Q: What is the target?

A: A sterol-binding protein from Gammaproteobacteria, or possibly one domain of it.

Q: Here is its sequence: MTTQELIDALIPAVDKFGGFPSSVKFKIGDASVIHVHNKEVVAEDKDASCTITMSLDTMKEIMAGETDAMSAVMEGDVEVEGDTSVAVSVQGLF

The starting binder is this nanobody: QVQLQESGGGLVQPGGSLRLSCAASGFTFSDFPMYWVRQAPEKGLEWVSTIDKDGSETYYKDSVKGRFTVSRDNAKNTLYLQMNSLKPEDAAQYYCAALNTDGKEQINYRGQGTQVTVSS

What is the site like?

A: It spans helical target residues, including Met70, Val73, Met74, Thr84 and Val88, and a strand from Glu79 to Glu81. Numbering is sequential along each chain, not by an antibody scheme. Every structure and outcome here comes from computation, not from measurement.

Q: How does the binder fare with Leu99Arg and Gly103Asp, both in CDR3?

A: The calculation disfavors this mutant. Leu99 rests against the target's Val73, Val80 and Thr84, while Gly103 grazes its Glu81. The mutant has no reliable pose. A charge among nonpolar groups may be costly, but neither substitution is tested alone.

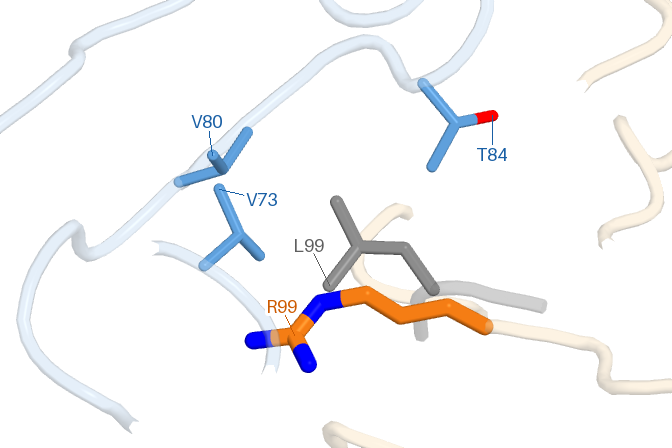
Leu99Arg beside target Val73, Val80 and Thr84, with the old side chain gray, the new one orange and target residues blue. Each close-up shows one of several predicted models, with close polar atoms joined by dashes; the text goes by what most predictions agree on, which may be fewer bonds.

Q: What about Leu99Ile?

A: The calculation is indifferent, so the starting design remains the baseline. Isoleucine keeps the target's Val73 and trades its Val80 and Thr84 for Met70 and Met74, apparently an even exchange in this setting.

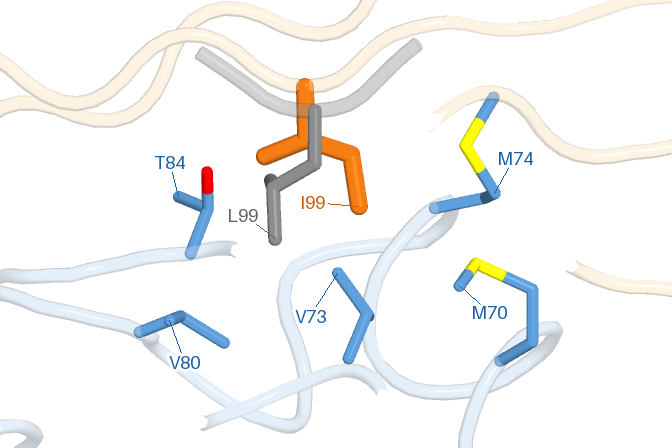
Leu99Ile with target Met70, Val73, Met74, Val80 and Thr84.

Q: And Tyr35Lys with Thr101Ile?

A: That pair is strongly disfavored. In the baseline, Tyr35 of CDR1 lies against target Met70, and Thr101 of CDR3 against target Glu81. Lysine may be a poor replacement for a ring beside methionine, but the mutant's placement is too uncertain to show a cause.

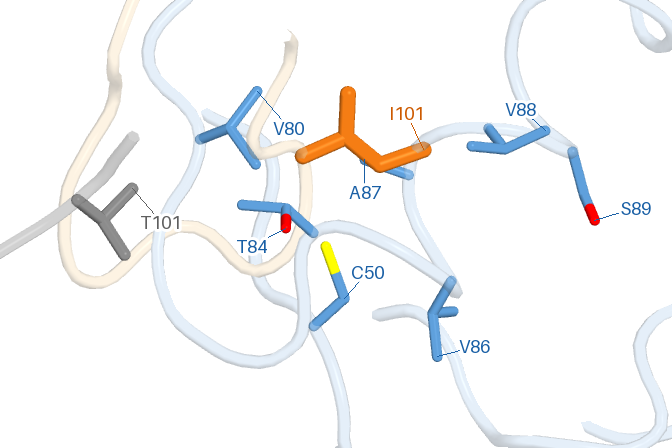
Thr101Ile laid onto the earlier design's pose, near target Val80, Thr84 and Val88.

Q: What do Tyr59Phe and Gln106Tyr do?

A: Together they are disfavored. Tyr59 in CDR2 touches target Val88, and Gln106 in CDR3 hydrogen-bonds to the target backbone at Val73, Val78 and Val80. A bulky ring might not fit where that amide sits, though no dependable pose emerges to support this.

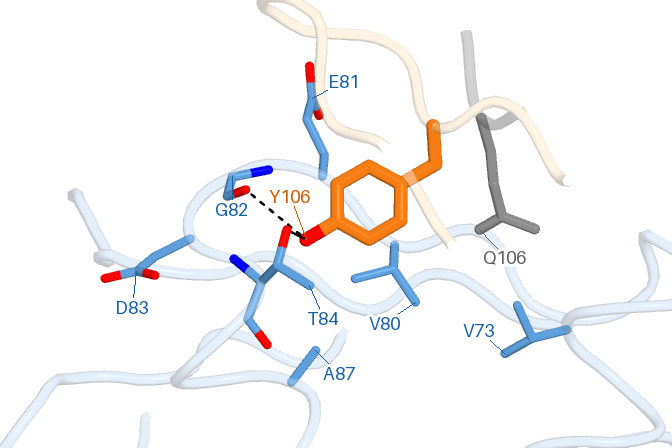
Gln106Tyr near target Val73, Val80, Glu81 and Thr84.

Q: How about Asn100Phe in CDR3?

A: It is neither favored nor disfavored, and is not kept. Neither side chain makes steady contact with the target. Elsewhere, binder Tyr35 gains contact with target Met74, while binder Asn108 loses its hydrogen bond to the backbone of target Val73.

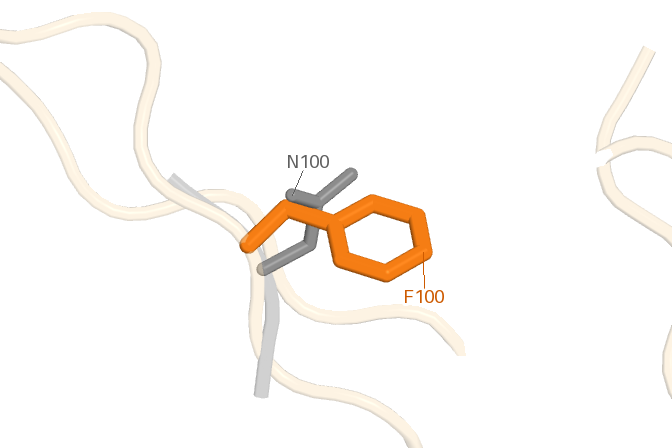
Asn100Phe, with no target residue close enough to draw.

Q: And Pro33Asn combined with Leu99Arg?

A: The calculation heavily disfavors it. Pro33 in CDR1 normally sits against the target's Thr84 and Val88, adjoining the patch that Leu99 covers. This mutant cannot be placed with confidence. Both mutants carrying Arg99 fare poorly, which casts suspicion on arginine without isolating it.

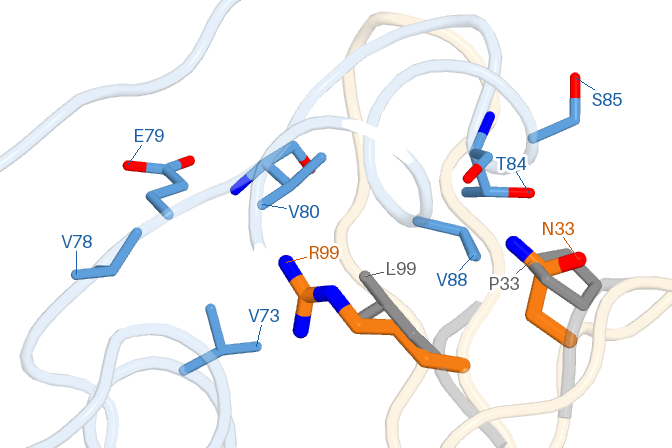
Leu99Arg and Pro33Asn with target Val73, Val80, Thr84 and Val88.

Q: What happens with Pro33Glu and Asn100His?

A: This mutant is strongly favored and becomes the baseline. Glu33 retains proline's contacts with target Thr84 and Val88 and adds a hydrogen bond to that threonine, which His100 just brushes. Glutamate plausibly suits this spot by combining a nonpolar stem with a polar tip. Other contacts shift too, with binder Leu99 leaving target Val80, and the credit belongs to the pair.

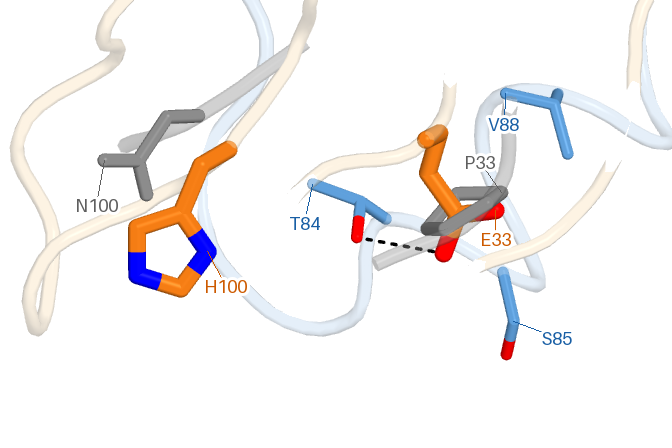
Pro33Glu and Asn100His with target Thr84, Ser85 and Val88.

Q: From there, what does Gln106Met do?

A: It is favored and carried forward. Methionine lies against the target's Glu79 and Val80 as glutamine does, but gives up the hydrogen bond to the Val80 backbone. That suggests flexible, nonpolar packing along this strand can outweigh the bond.

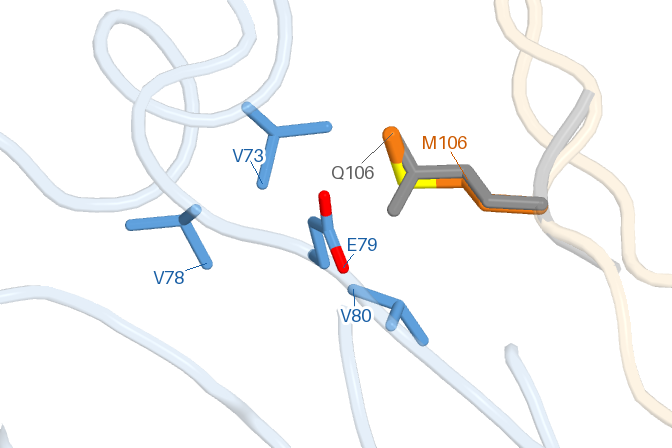
Gln106Met with target Val73, Val78, Glu79 and Val80.

Q: And Leu99Ile with Thr101Val?

A: They are disfavored by a wide margin. Ile99 touches target Met74 instead of Val73 and Thr84. Val101 keeps the target's Val80 and Glu81 but loses its Thr84 and a hydrogen bond to its Gly82 backbone, consistent with removing threonine's hydroxyl. Binder Glu33 also loses its hydrogen bond. Either substitution could be responsible.

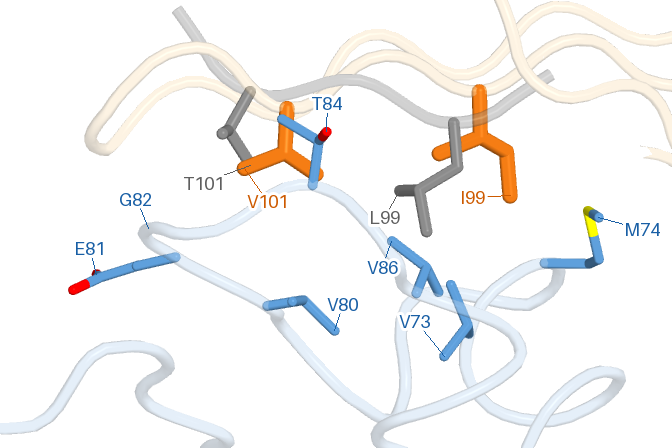
Thr101Val and Leu99Ile with target Val73, Met74, Val80, Glu81, Gly82 and Thr84.

Q: What about Tyr35Phe plus Thr50Ile?

A: The calculation strongly disfavors them. Phe35 still meets target Met70 and Met74, and position 50 in CDR2 extends its reach from target Val88 to Met70 and Gln91. However, the binder's Trp47 loses target Met70, and its Leu45 and Tyr95 lose target Met74. The larger isoleucine may disturb this framework packing.

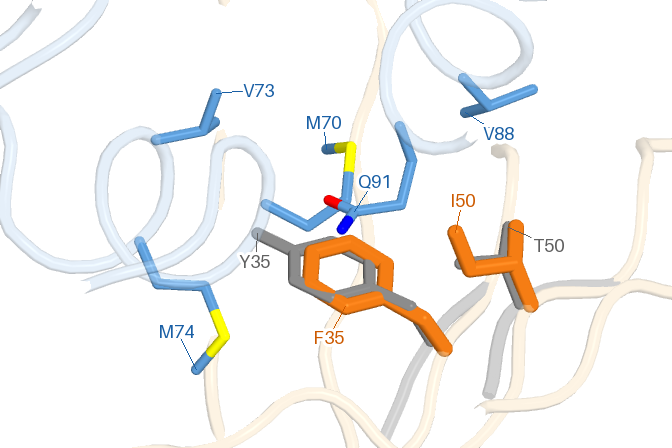
Tyr35Phe and Thr50Ile with target Met70, Met74, Val88 and Gln91.

Q: How does Met106Gly fare?

A: It is sharply disfavored. Without a side chain, the position loses the target's Glu79 and Val80, and binder Trp47 also loses its backbone hydrogen bond to target Asp68. Lost packing and a looser CDR3 are likely contributors.

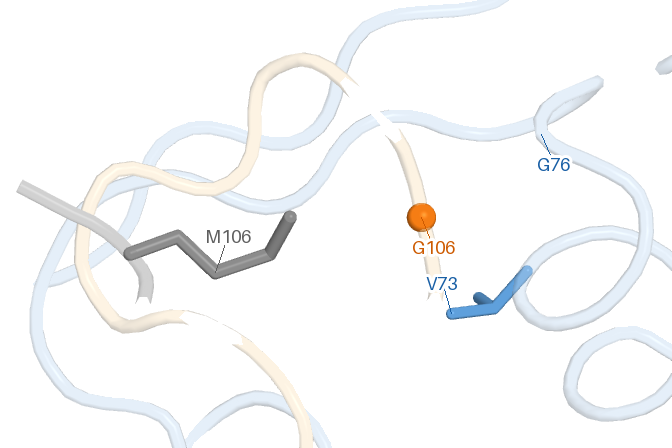
Met106Gly, with the old binder laid onto the new pose, near target Val73 and Gly76.

Q: And Tyr35Phe alone?

A: It is disfavored, though less than with Thr50Ile, implying that isoleucine adds a cost in that pair. The ring keeps target Met70 and Met74, but binder Tyr95 loses the latter. The hydroxyl seems to matter, although the ring's own contacts do not show why.

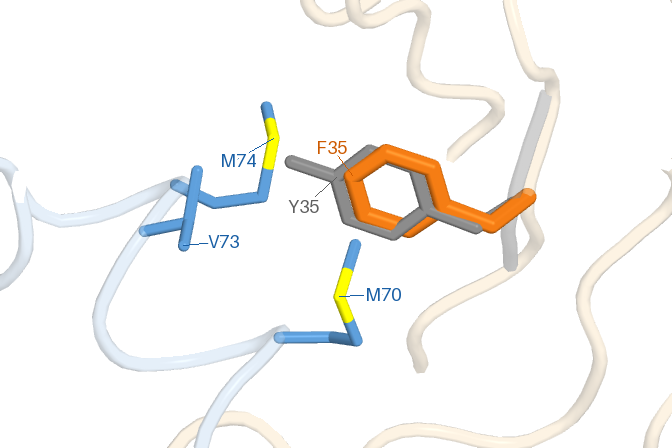
Tyr35Phe with target Met70, Val73 and Met74.

Q: What does Asp102Glu in CDR3 do?

A: The calculation favors it, and it joins the baseline. Neither acid touches the target steadily, but binder Lys104 now rests against target Glu81. An indirect effect on the loop is possible, since direct contacts offer no explanation.

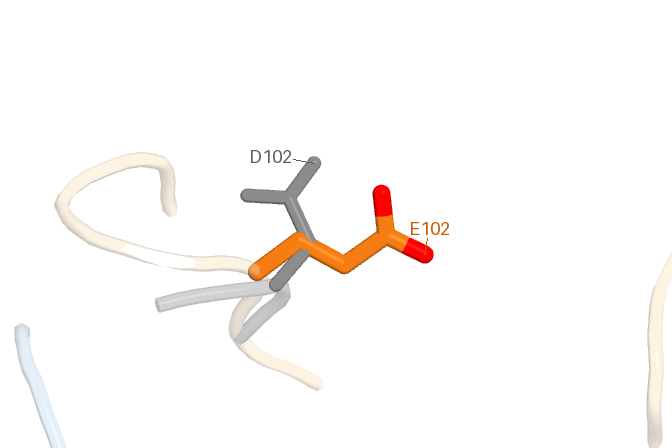
Asp102Glu, with no target residue near enough to show.

Q: How about Leu99Val with Gly103Tyr?

A: This mutant is strongly disfavored. In the baseline, Leu99 meets target Val73 and Thr84, and Gly103 skims target Gly82. Valine may be too short, or tyrosine too bulky for the loop, but there is no trustworthy pose to decide between them.

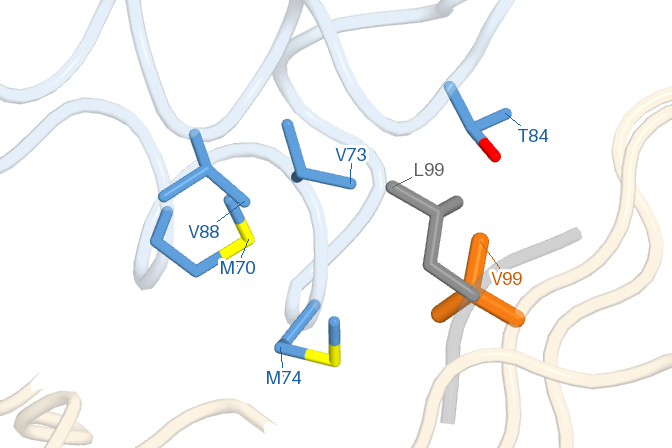
Leu99Val with target Met70, Val73, Met74, Thr84 and Val88.

Q: And Tyr35Asp with His100Thr?

A: The calculation comes down heavily against them. In this baseline, Tyr35 covers target Met70 and Met74 and hydrogen-bonds to the latter's backbone. Asp35 retains only the Met74 packing, while Thr100 brushes target Thr84 as histidine does. A charge beside the methionines is the likelier problem, though it is not isolated.

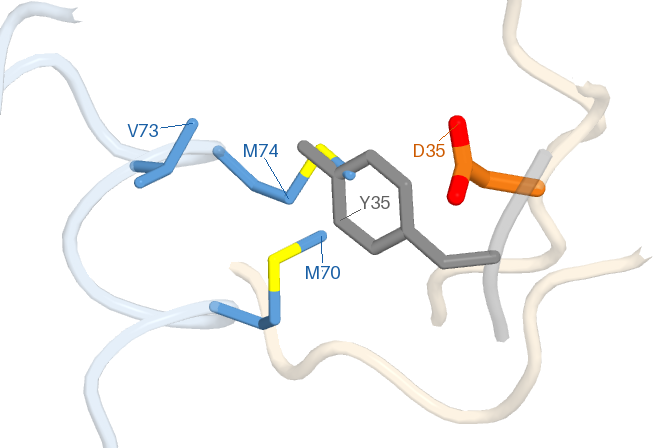
Tyr35Asp with target Met70, Val73 and Met74.

Q: What does Leu99Ile do on the present baseline?

A: Here it is strongly disfavored, despite being neutral in the starting design. Contact moves from the target's Val73 and Thr84 to its Met70 and Met74, and binder Thr101 loses target Glu81. Isoleucine keeps Val73 in the starting design but not here, so the altered interface may be less tolerant of branching near the backbone.

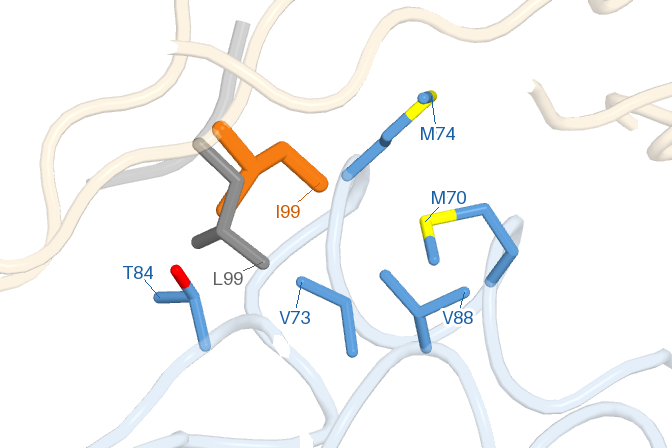
Leu99Ile with target Met70, Val73, Met74, Thr84 and Val88.

Q: Which design comes out best overall?

A: The one carrying Pro33Glu, Asn100His, Asp102Glu and Gln106Met. It is strongly favored over the start, with a confidently predicted interface, though whether it really binds is unknown.

Its sequence is: QVQLQESGGGLVQPGGSLRLSCAASGFTFSDFEMYWVRQAPEKGLEWVSTIDKDGSETYYKDSVKGRFTVSRDNAKNTLYLQMNSLKPEDAAQYYCAALHTEGKEMINYRGQGTQVTVSS

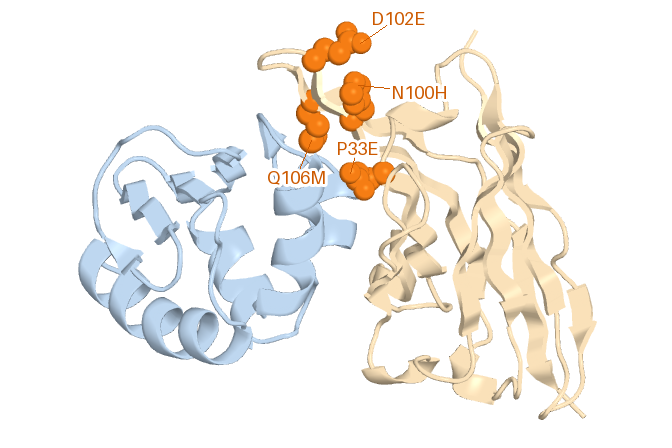
The whole final complex, with the target pale blue, the binder pale orange and side chains that differ from the start as orange spheres.

Q: What does this target want from a binder?

A: The predictions favor nonpolar cover for its methionines. Binder Tyr35 spans Met70 and Met74, and does better with its hydroxyl. The binder's Trp47 covers target Met70, while its Val37, Leu45, Tyr95 and Ala97 surround target Met74.

Around target Val73 and Thr84, they favor leucine at binder position 99, with hydrogen-bonding neighbors: Glu33, introduced alongside His100, and Thr101. Along the target strand, they prefer flexible methionine at binder position 106, and just off the interface, glutamate at 102.

They disfavor glycine at 106, phenylalanine at 35 and, in the refined interface, isoleucine at 99. Charges at 35 or 99 and extra bulk at 50 also look best avoided, though that evidence comes only from paired substitutions.